# Minibinder side chains against a MarR-type protein

The target is an HTH marR-type domain-containing protein from Bacillales.

Target sequence: MKRQEEESIPRLMGRTHRLFRHNVDLLIRDYDVYPGQPPLLLRLAREDGQSQKELASHMHVQPATLTVMIDRMAKHGLLERKADTRDQRVSRVFLTDKGRAAATGVREALERLEERSFARFSSEEREMFRELLLRIYAELEEHREQLGEEADR

Starting binder: SIYAIIEEVIYIGEFFKKNKLPVSDLYEAVKYFLYYYGYYFDDDEFDEDVIDFLYDLAKAIFDYLQ

Computed backbone of the complex, before any changes:
Amino acid sequence: MKRQEEESIPRLMGRTHRLFRHNVDLLIRDYDVYPGQPPLLLRLAREDGQSQKELASHMHVQPATLTVMIDRMAKHGLLERKADTRDQRVSRVFLTDKGRAAATGVREALERLEERSFARFSSEEREMFRELLLRIYAELEEHREQLGEEADR
Amino acid sequence: SIYAIIEEVIYIGEFFKKNKLPVSDLYEAVKYFLYYYGYYFDDDEFDEDVIDFLYDLAKAIFDYLQ
Repeated sequence: MKRQEEESIPRLMGRTHRLFRHNVDLLIRDYDVYPGQPPLLLRLAREDGQSQKELASHMHVQPATLTVMIDRMAKHGLLERKADTRDQRVSRVFLTDKGRAAATGVREALERLEERSFARFSSEEREMFRELLLRIYAELEEHREQLGEEADR
Repeated sequence: SIYAIIEEVIYIGEFFKKNKLPVSDLYEAVKYFLYYYGYYFDDDEFDEDVIDFLYDLAKAIFDYLQ
């Protein structure tokens, strides 16, 4: 991990977020899950058997990209494709037993990582941190809207 | 690691070739996966030179396979 000699708050926020994602990636490998796969895995855990078209639309990814991801996860035994029983031109995606276990494990690992990340915070500190983040978000949202209005003039 | 990124890029090129996916979609596919590996690059999540290099690798694999 690289540290900046002088760090602005925005750079520190970016580095912290990237480190969080790195820890996620280390935890999900225990389940043969790779970076970028948890959103698909967890979505299927909530609603199994979605079509590839529905999944691509919901996840806002190109069909070709989703096809690559599904194939890779299938080779790891996490999911499988089946033709729709009423229209065999439709391909639907299902979790295997391994895939469902992985989804449970990934979800629990993410919850524990969050708990660990804030373990040294009091309840008051956690709430204040949330409030401060929301204040930054609101200012940035307003600024973006103002720049959009100025550009439209 | 860099090895995981290279392995992914090679896989994408091979998959596109074997499944006759349109090469015009290859760049965005590489970019999509690199987004999730971008935390290995310091503050440069969208370093175009890195993306272009890895795309060239995927394209080379795609072109090489029969």

All structures and binding effects here are predicted by computation, and none is measured in a lab.

## Helices 1 and 2 of the binder

With D42L, the modelled complex seems about as tightly bound as with the starting design, which remains the reference. The start has no reliable placement on the target, so there are no old contacts to compare. The new helix 2 leucine only grazes the target's R18.

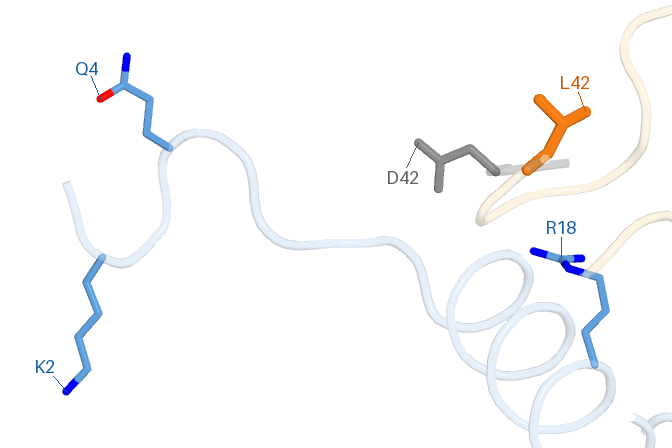
D42L near target K2, Q4 and R18, with the old side chain in gray, the new one in orange and target residues in blue. The close-ups each come from a single predicted structure, whose polar contacts are dashed; the discussion ignores those that don't recur across predictions.

The mutant bearing F15Y, A29L, F33L and Y36E is predicted to engage the target less tightly than the reference. Its placement is also uncertain, so contacts cannot tell us which change hurts.

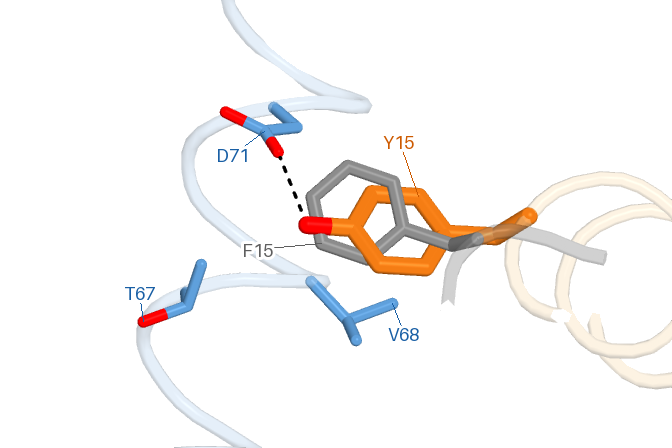
F15Y with target T67, V68 and D71.

According to the model, E8A, Y11F, F33I and Y35N together decrease binding. They strip a charge and a hydroxyl from helix 1 and two rings from helix 2, but no trustworthy pose links any of this to the loss.

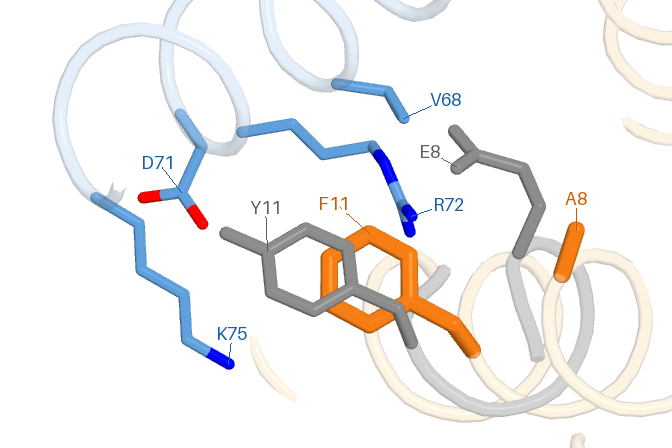
Y11F and E8A with target V68, D71, R72 and K75.

Carrying E8R, F15N, L21D and A29K, the predicted complex appears less stable than the reference. Three nonpolar side chains become polar or charged, which may leave less surface worth burying. The docking is too uncertain to check that.

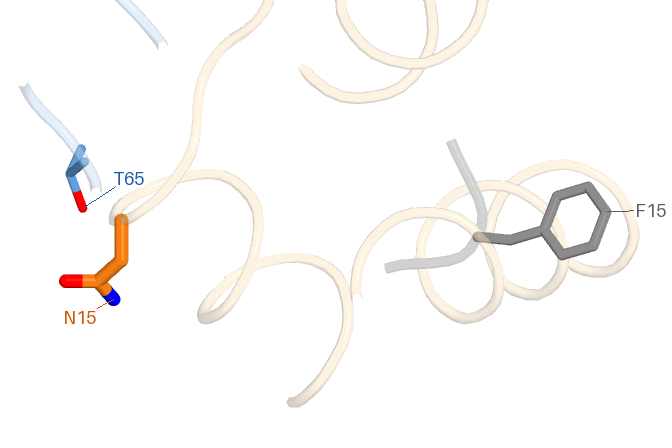
F15N near target T65, with the old binder laid onto the new pose.

F33K alone makes the binder less sticky toward the target in the prediction. Neither version docks convincingly, but this single change suggests that helix 2 is better off with a nonpolar ring here than a flexible, charged chain.

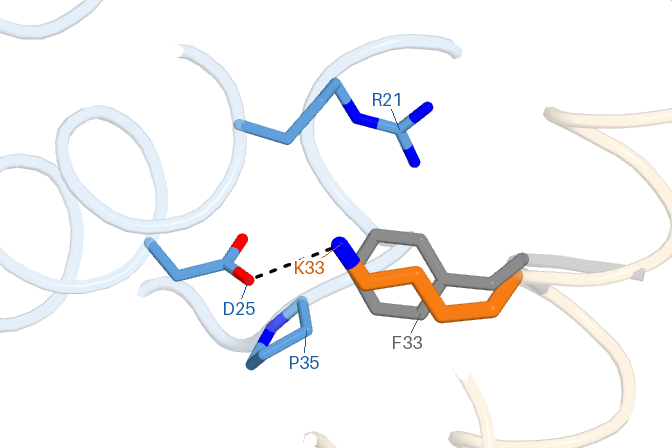
F33K with target R21, D25 and P35, the old binder laid onto the new pose.

The mutant with Y35D, Y36E, Y40F and F46I comes out roughly level in predicted affinity, so the start stays the reference. It does give readable contacts. The binder's E36 makes a salt bridge and a backbone hydrogen bond with target R21, and rests against target P35 and G36. The binder's D35 just brushes R21, its F40 skims target R18, and its I46 has no lasting partner. An acid beside an arginine is sensible chemistry, but the set brings no net gain.

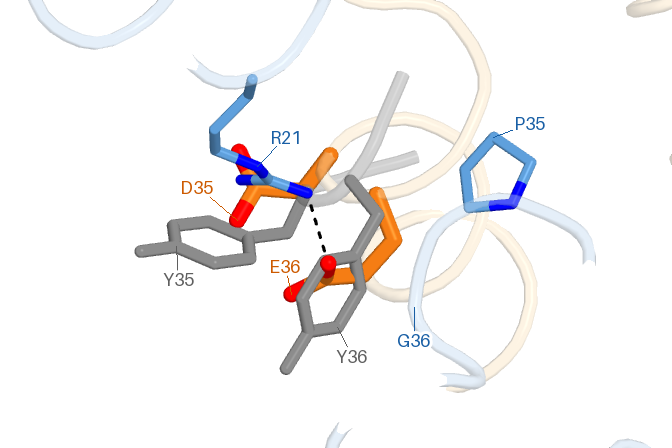
Y36E and Y35D with target R21, P35 and G36.

With F15M, F16M, A29K and Y40L, the modelled complex seems more loosely bound. Three rings give way to aliphatic chains and an alanine becomes charged. The pose stays unresolved and offers no explanation.

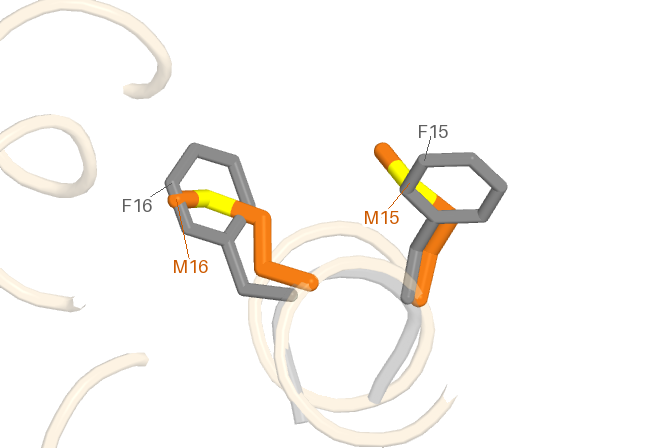
F15M and F16M, with the old binder laid onto the new pose and no target residue close enough to draw.

## Helix 1 and the target surface around V68

The binder bearing only F15Y is expected to engage the target about as tightly as the reference, and the change is not kept. Adding a hydroxyl preserves the bulky ring and leaves the placement unsettled.

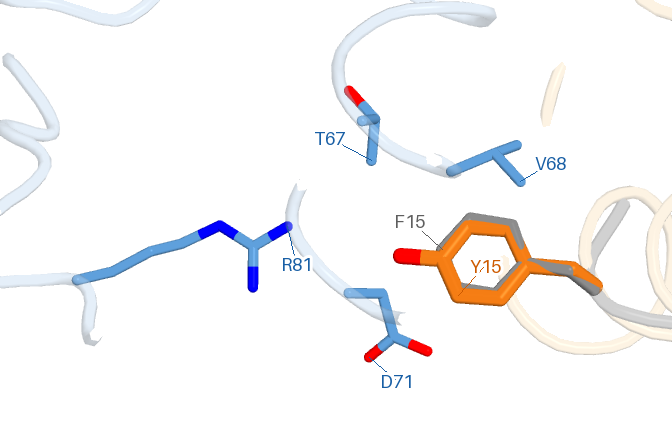
F15Y with target T67, V68, D71 and R81.

According to the model, Y11H, F33M, Y36W and Y39K decrease binding. Four aromatic positions change in size or polarity at once, and without a dependable pose none can be singled out.

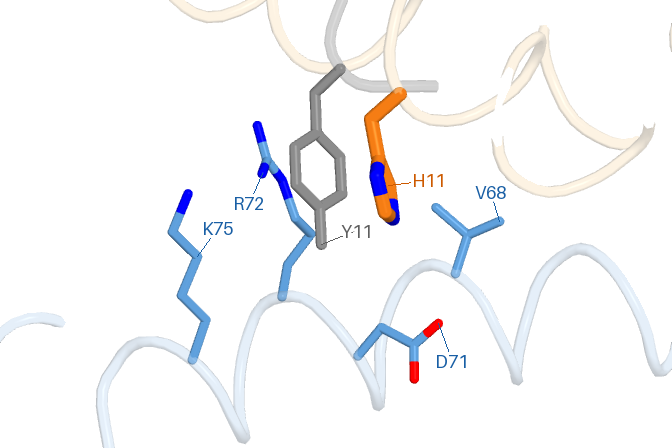
Y11H with target V68, D71, R72 and K75.

Carrying F15V, the predicted complex appears far more stable, and this mutant becomes the reference. The binder now has a well-defined position, with its V15 nestled against target V68 and D71. Because this is a single change, valine gets the credit. Tyrosine makes little difference at the same spot, so my inference is that a ring is too bulky there, while a compact nonpolar side chain lets helix 1 settle onto the target.

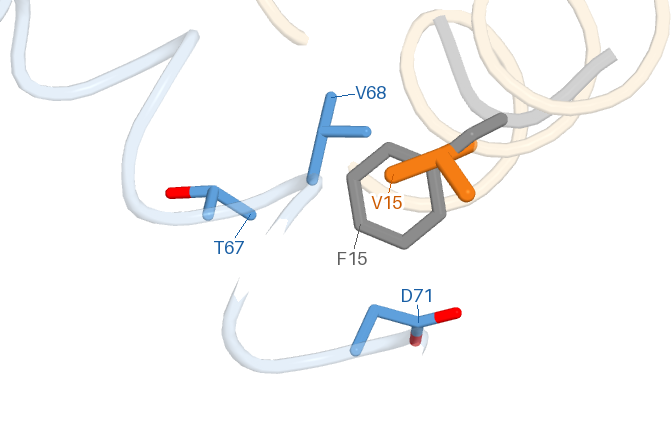
F15V with target T67, V68 and D71.

Adding Y11F, N19K, Y36E and D42L makes the binder much stickier in the prediction, and all four are carried forward in the new reference. On helix 1, Y11 hydrogen bonds to target D71 and the backbone of target R72. F11 gives up those bonds, keeps the contact with R72 and lies against target V68 and D71 too. The binder's K19 retains the asparagine's contact with target T67 and adds a salt bridge to D71, although it sits near the like charge of target R81.

On helix 2, the binder's E36 replaces the tyrosine's packing against target R21 with a salt bridge, still touching target P35 and G36. L42 loses the aspartate's backbone hydrogen bond to target R18 and finds no regular partner. Elsewhere, the binder's E7 pairs with R72, and its Y39 shifts its packing from target H22 to H17 and R21.

Better charge pairing plausibly helps, but no change is isolated here. Y11F, Y36E and D42L all appear in earlier mutants that bring no gain, so any benefit may depend on V15 first seating the binder.

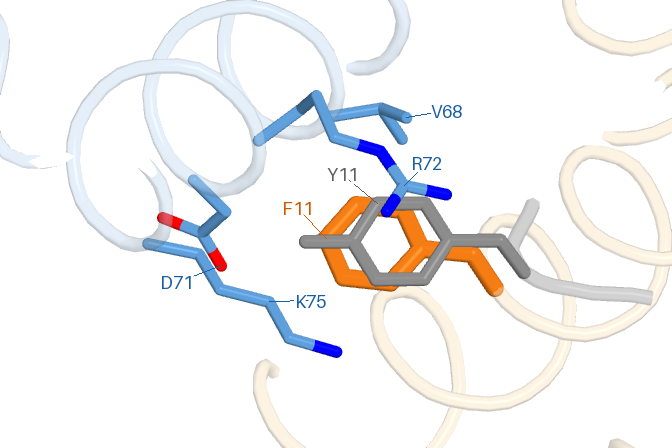
Y11F with target V68, D71, R72 and K75.

## Helix 2 and the edges of the interface

The mutant with D25H, F33W, Y39W and D44Y shows a large loss of predicted affinity, and the reference stands. The binder's F33 sits against target T65, V68 and M69, whereas W33 leaves that patch and only glances off target P35. The binder's H25 still touches target Q62 but loses the aspartate's backbone hydrogen bond to it and the contact with target A64. W39 stays against target H17, R18 and R21 without the hydrogen bond to H22, and Y44 loses a faint contact with R18.

The binder's E7 salt bridge and its E36 contact with P35 also go. New contacts from binder E28 to Q62 and from E36 to R21 evidently do not compensate. An oversized ring at 33 is one suspect among the four changes.

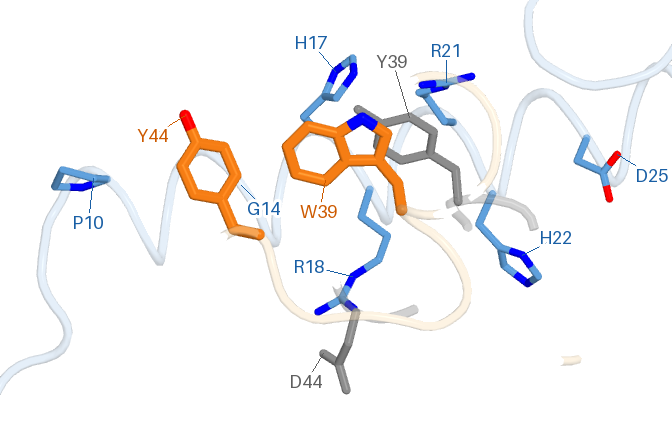
Y39W and D44Y with target residues including H17, R18, R21 and H22.

With E8D, I12L, V15N and Y40Q, the modelled complex seems much more loosely bound. The binder's D8 keeps the salt bridge to target R72, and L12 actually touches target V68 more than isoleucine does. N15 still meets target V68 and D71, but puts a polar amide beside a nonpolar side chain. Q40 gives up the tyrosine's packing against target D25 and L26 for a marginal contact with H22. The binder also loses its E7 salt bridge and its K19 contact with target T67. Poorer nonpolar contact at 15 and 40 is a reasonable explanation, though the effects cannot be separated.

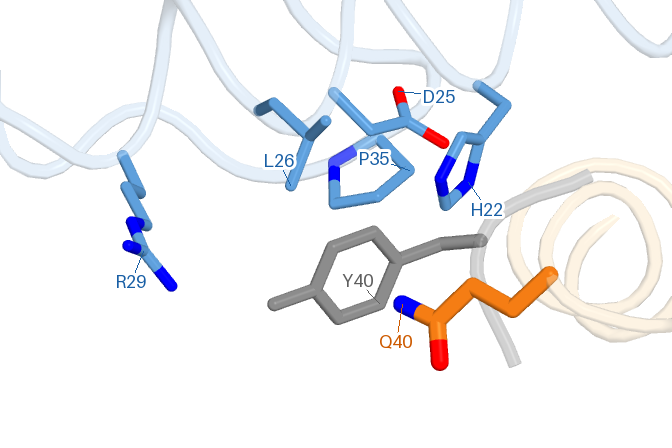
Y40Q with target H22, D25, L26, R29 and P35.

The binder bearing D25N is predicted to engage the target far less tightly than the reference. Its D25, on helix 2, lies against target Q62 and A64 and makes a backbone hydrogen bond to Q62. With asparagine, the model can no longer place the binder reliably. The two side chains are nearly the same size, so the charge or hydrogen-bonding pattern may matter, but the contacts show no salt bridge and do not explain so large a drop.

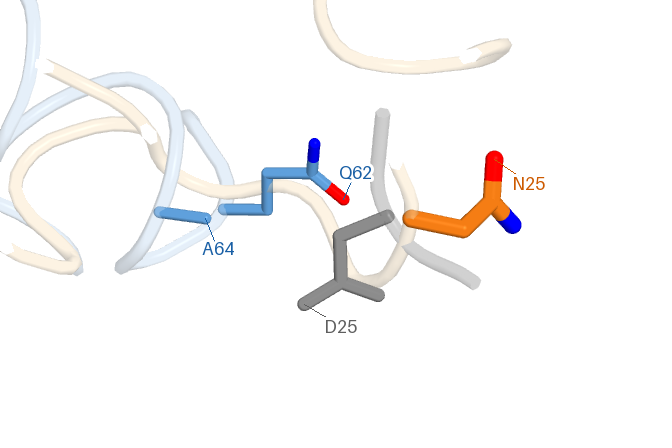
D25N with target Q62 and A64, the mutant laid onto the reference pose.

## Contacts with target T65, M69 and R72

According to the model, E7R sharply decreases binding. The binder's E7, on helix 1, forms a salt bridge with target R72, while R7 holds no consistent contact. The reversal probably costs twice, removing an attraction and bringing like charges together.

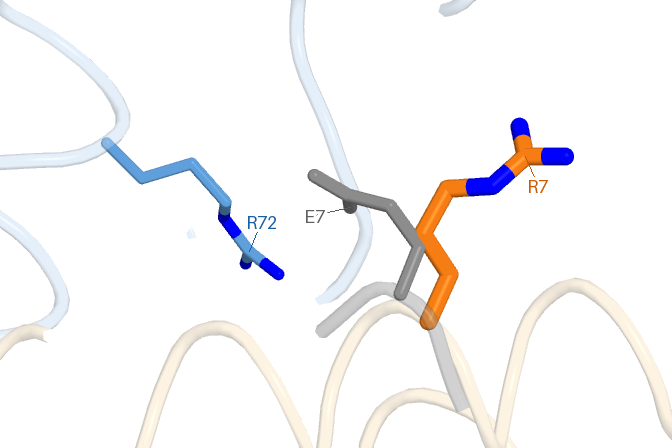
E7R with target R72.

Carrying F33Y, the predicted complex appears far less stable than the reference. One added hydroxyl takes the binder's ring out of steady contact with target T65, V68 and M69. Binder E7 also loses target R72, E36 loses P35, and Y39 loses H17. I read this as a snug, largely nonpolar site where extra length or polarity disturbs the whole fit. That agrees with the results for lysine and tryptophan, and the mutants containing leucine, isoleucine or methionine here offer no support for dropping the ring.

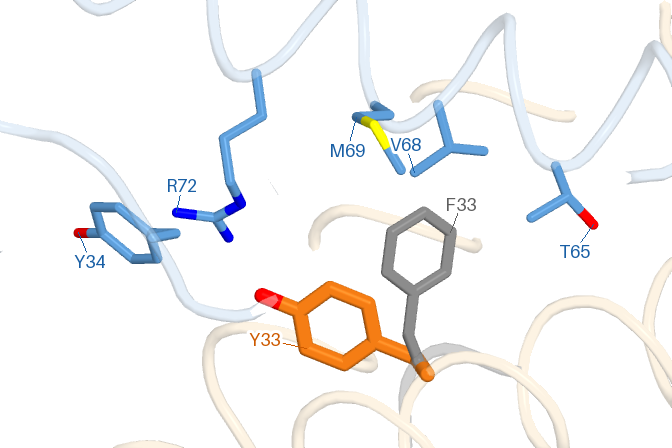
F33Y with target Y34, T65, V68, M69 and R72.

Together, A29E, Y32M, F33I and E36R make the binder far less sticky in the prediction, and the reference is kept. In the reference, binder A29 lightly touches target Q62 and T65, Y32 lies against V61, T65 and M69, F33 fills its neighboring patch, and E36 pairs with R21. The mutant has no credible pose. Losing both rings and aiming an arginine at an arginine could each contribute.

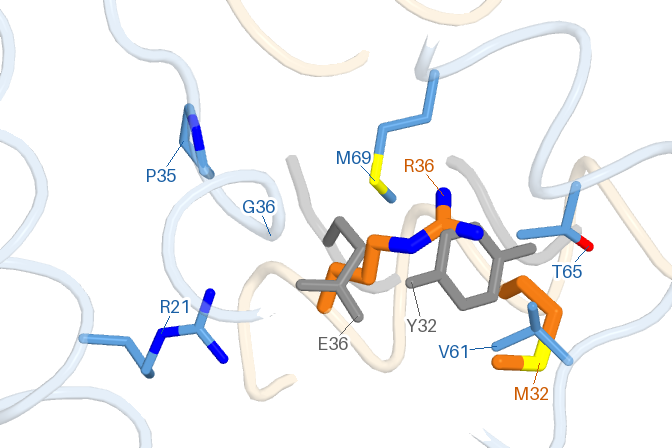
E36R and Y32M with target R21, P35, G36, V61, T65 and M69.

## What this target wants from a binder

The best design carries Y11F, F15V, N19K, Y36E and D42L. It has a confidently modelled interface and is predicted to bind far better than the start.

Final binder: SIYAIIEEVIFIGEVFKKKKLPVSDLYEAVKYFLYEYGYYFLDDEFDEDVIDFLYDLAKAIFDYLQ

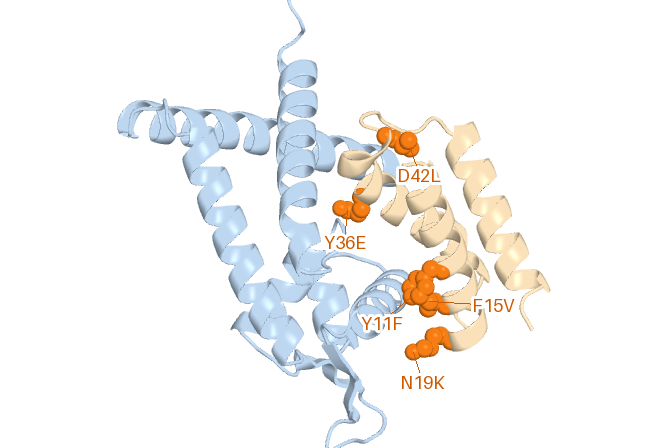
The whole final complex, with the target in pale blue, the binder in pale orange and the side chains that differ from the start as orange spheres.

The predictions favor a nonpolar center over the target helix carrying A64, T65, V68 and M69. Binder F11, V15, F16, L21, Y32 and F33 cover this area. The clearest evidence is for a compact valine at 15 and an unmodified phenylalanine at 33.

Around that center, the models favor complementary charges. Binder E7 and E8 face target R72, K19 pairs with D71, E36 with R21, and D43 with R18. Of these, only E7 is tested alone. The binder's own D25 is also worth keeping beside target Q62, since even asparagine fares much worse.

Farther along helix 2, binder Y37 meets target Y34, Y39 spans H17, R18, R21 and H22, and Y40 covers target D25 and L26. These rings look useful, though no single change tests them.

The predictions argue against a bulky ring at binder position 15, a longer or more polar side chain at 33, an amide at 25 and a positive charge at 7. With weaker evidence, from combined changes, they also discourage polar replacements at 15 and 40 and arginine at 36.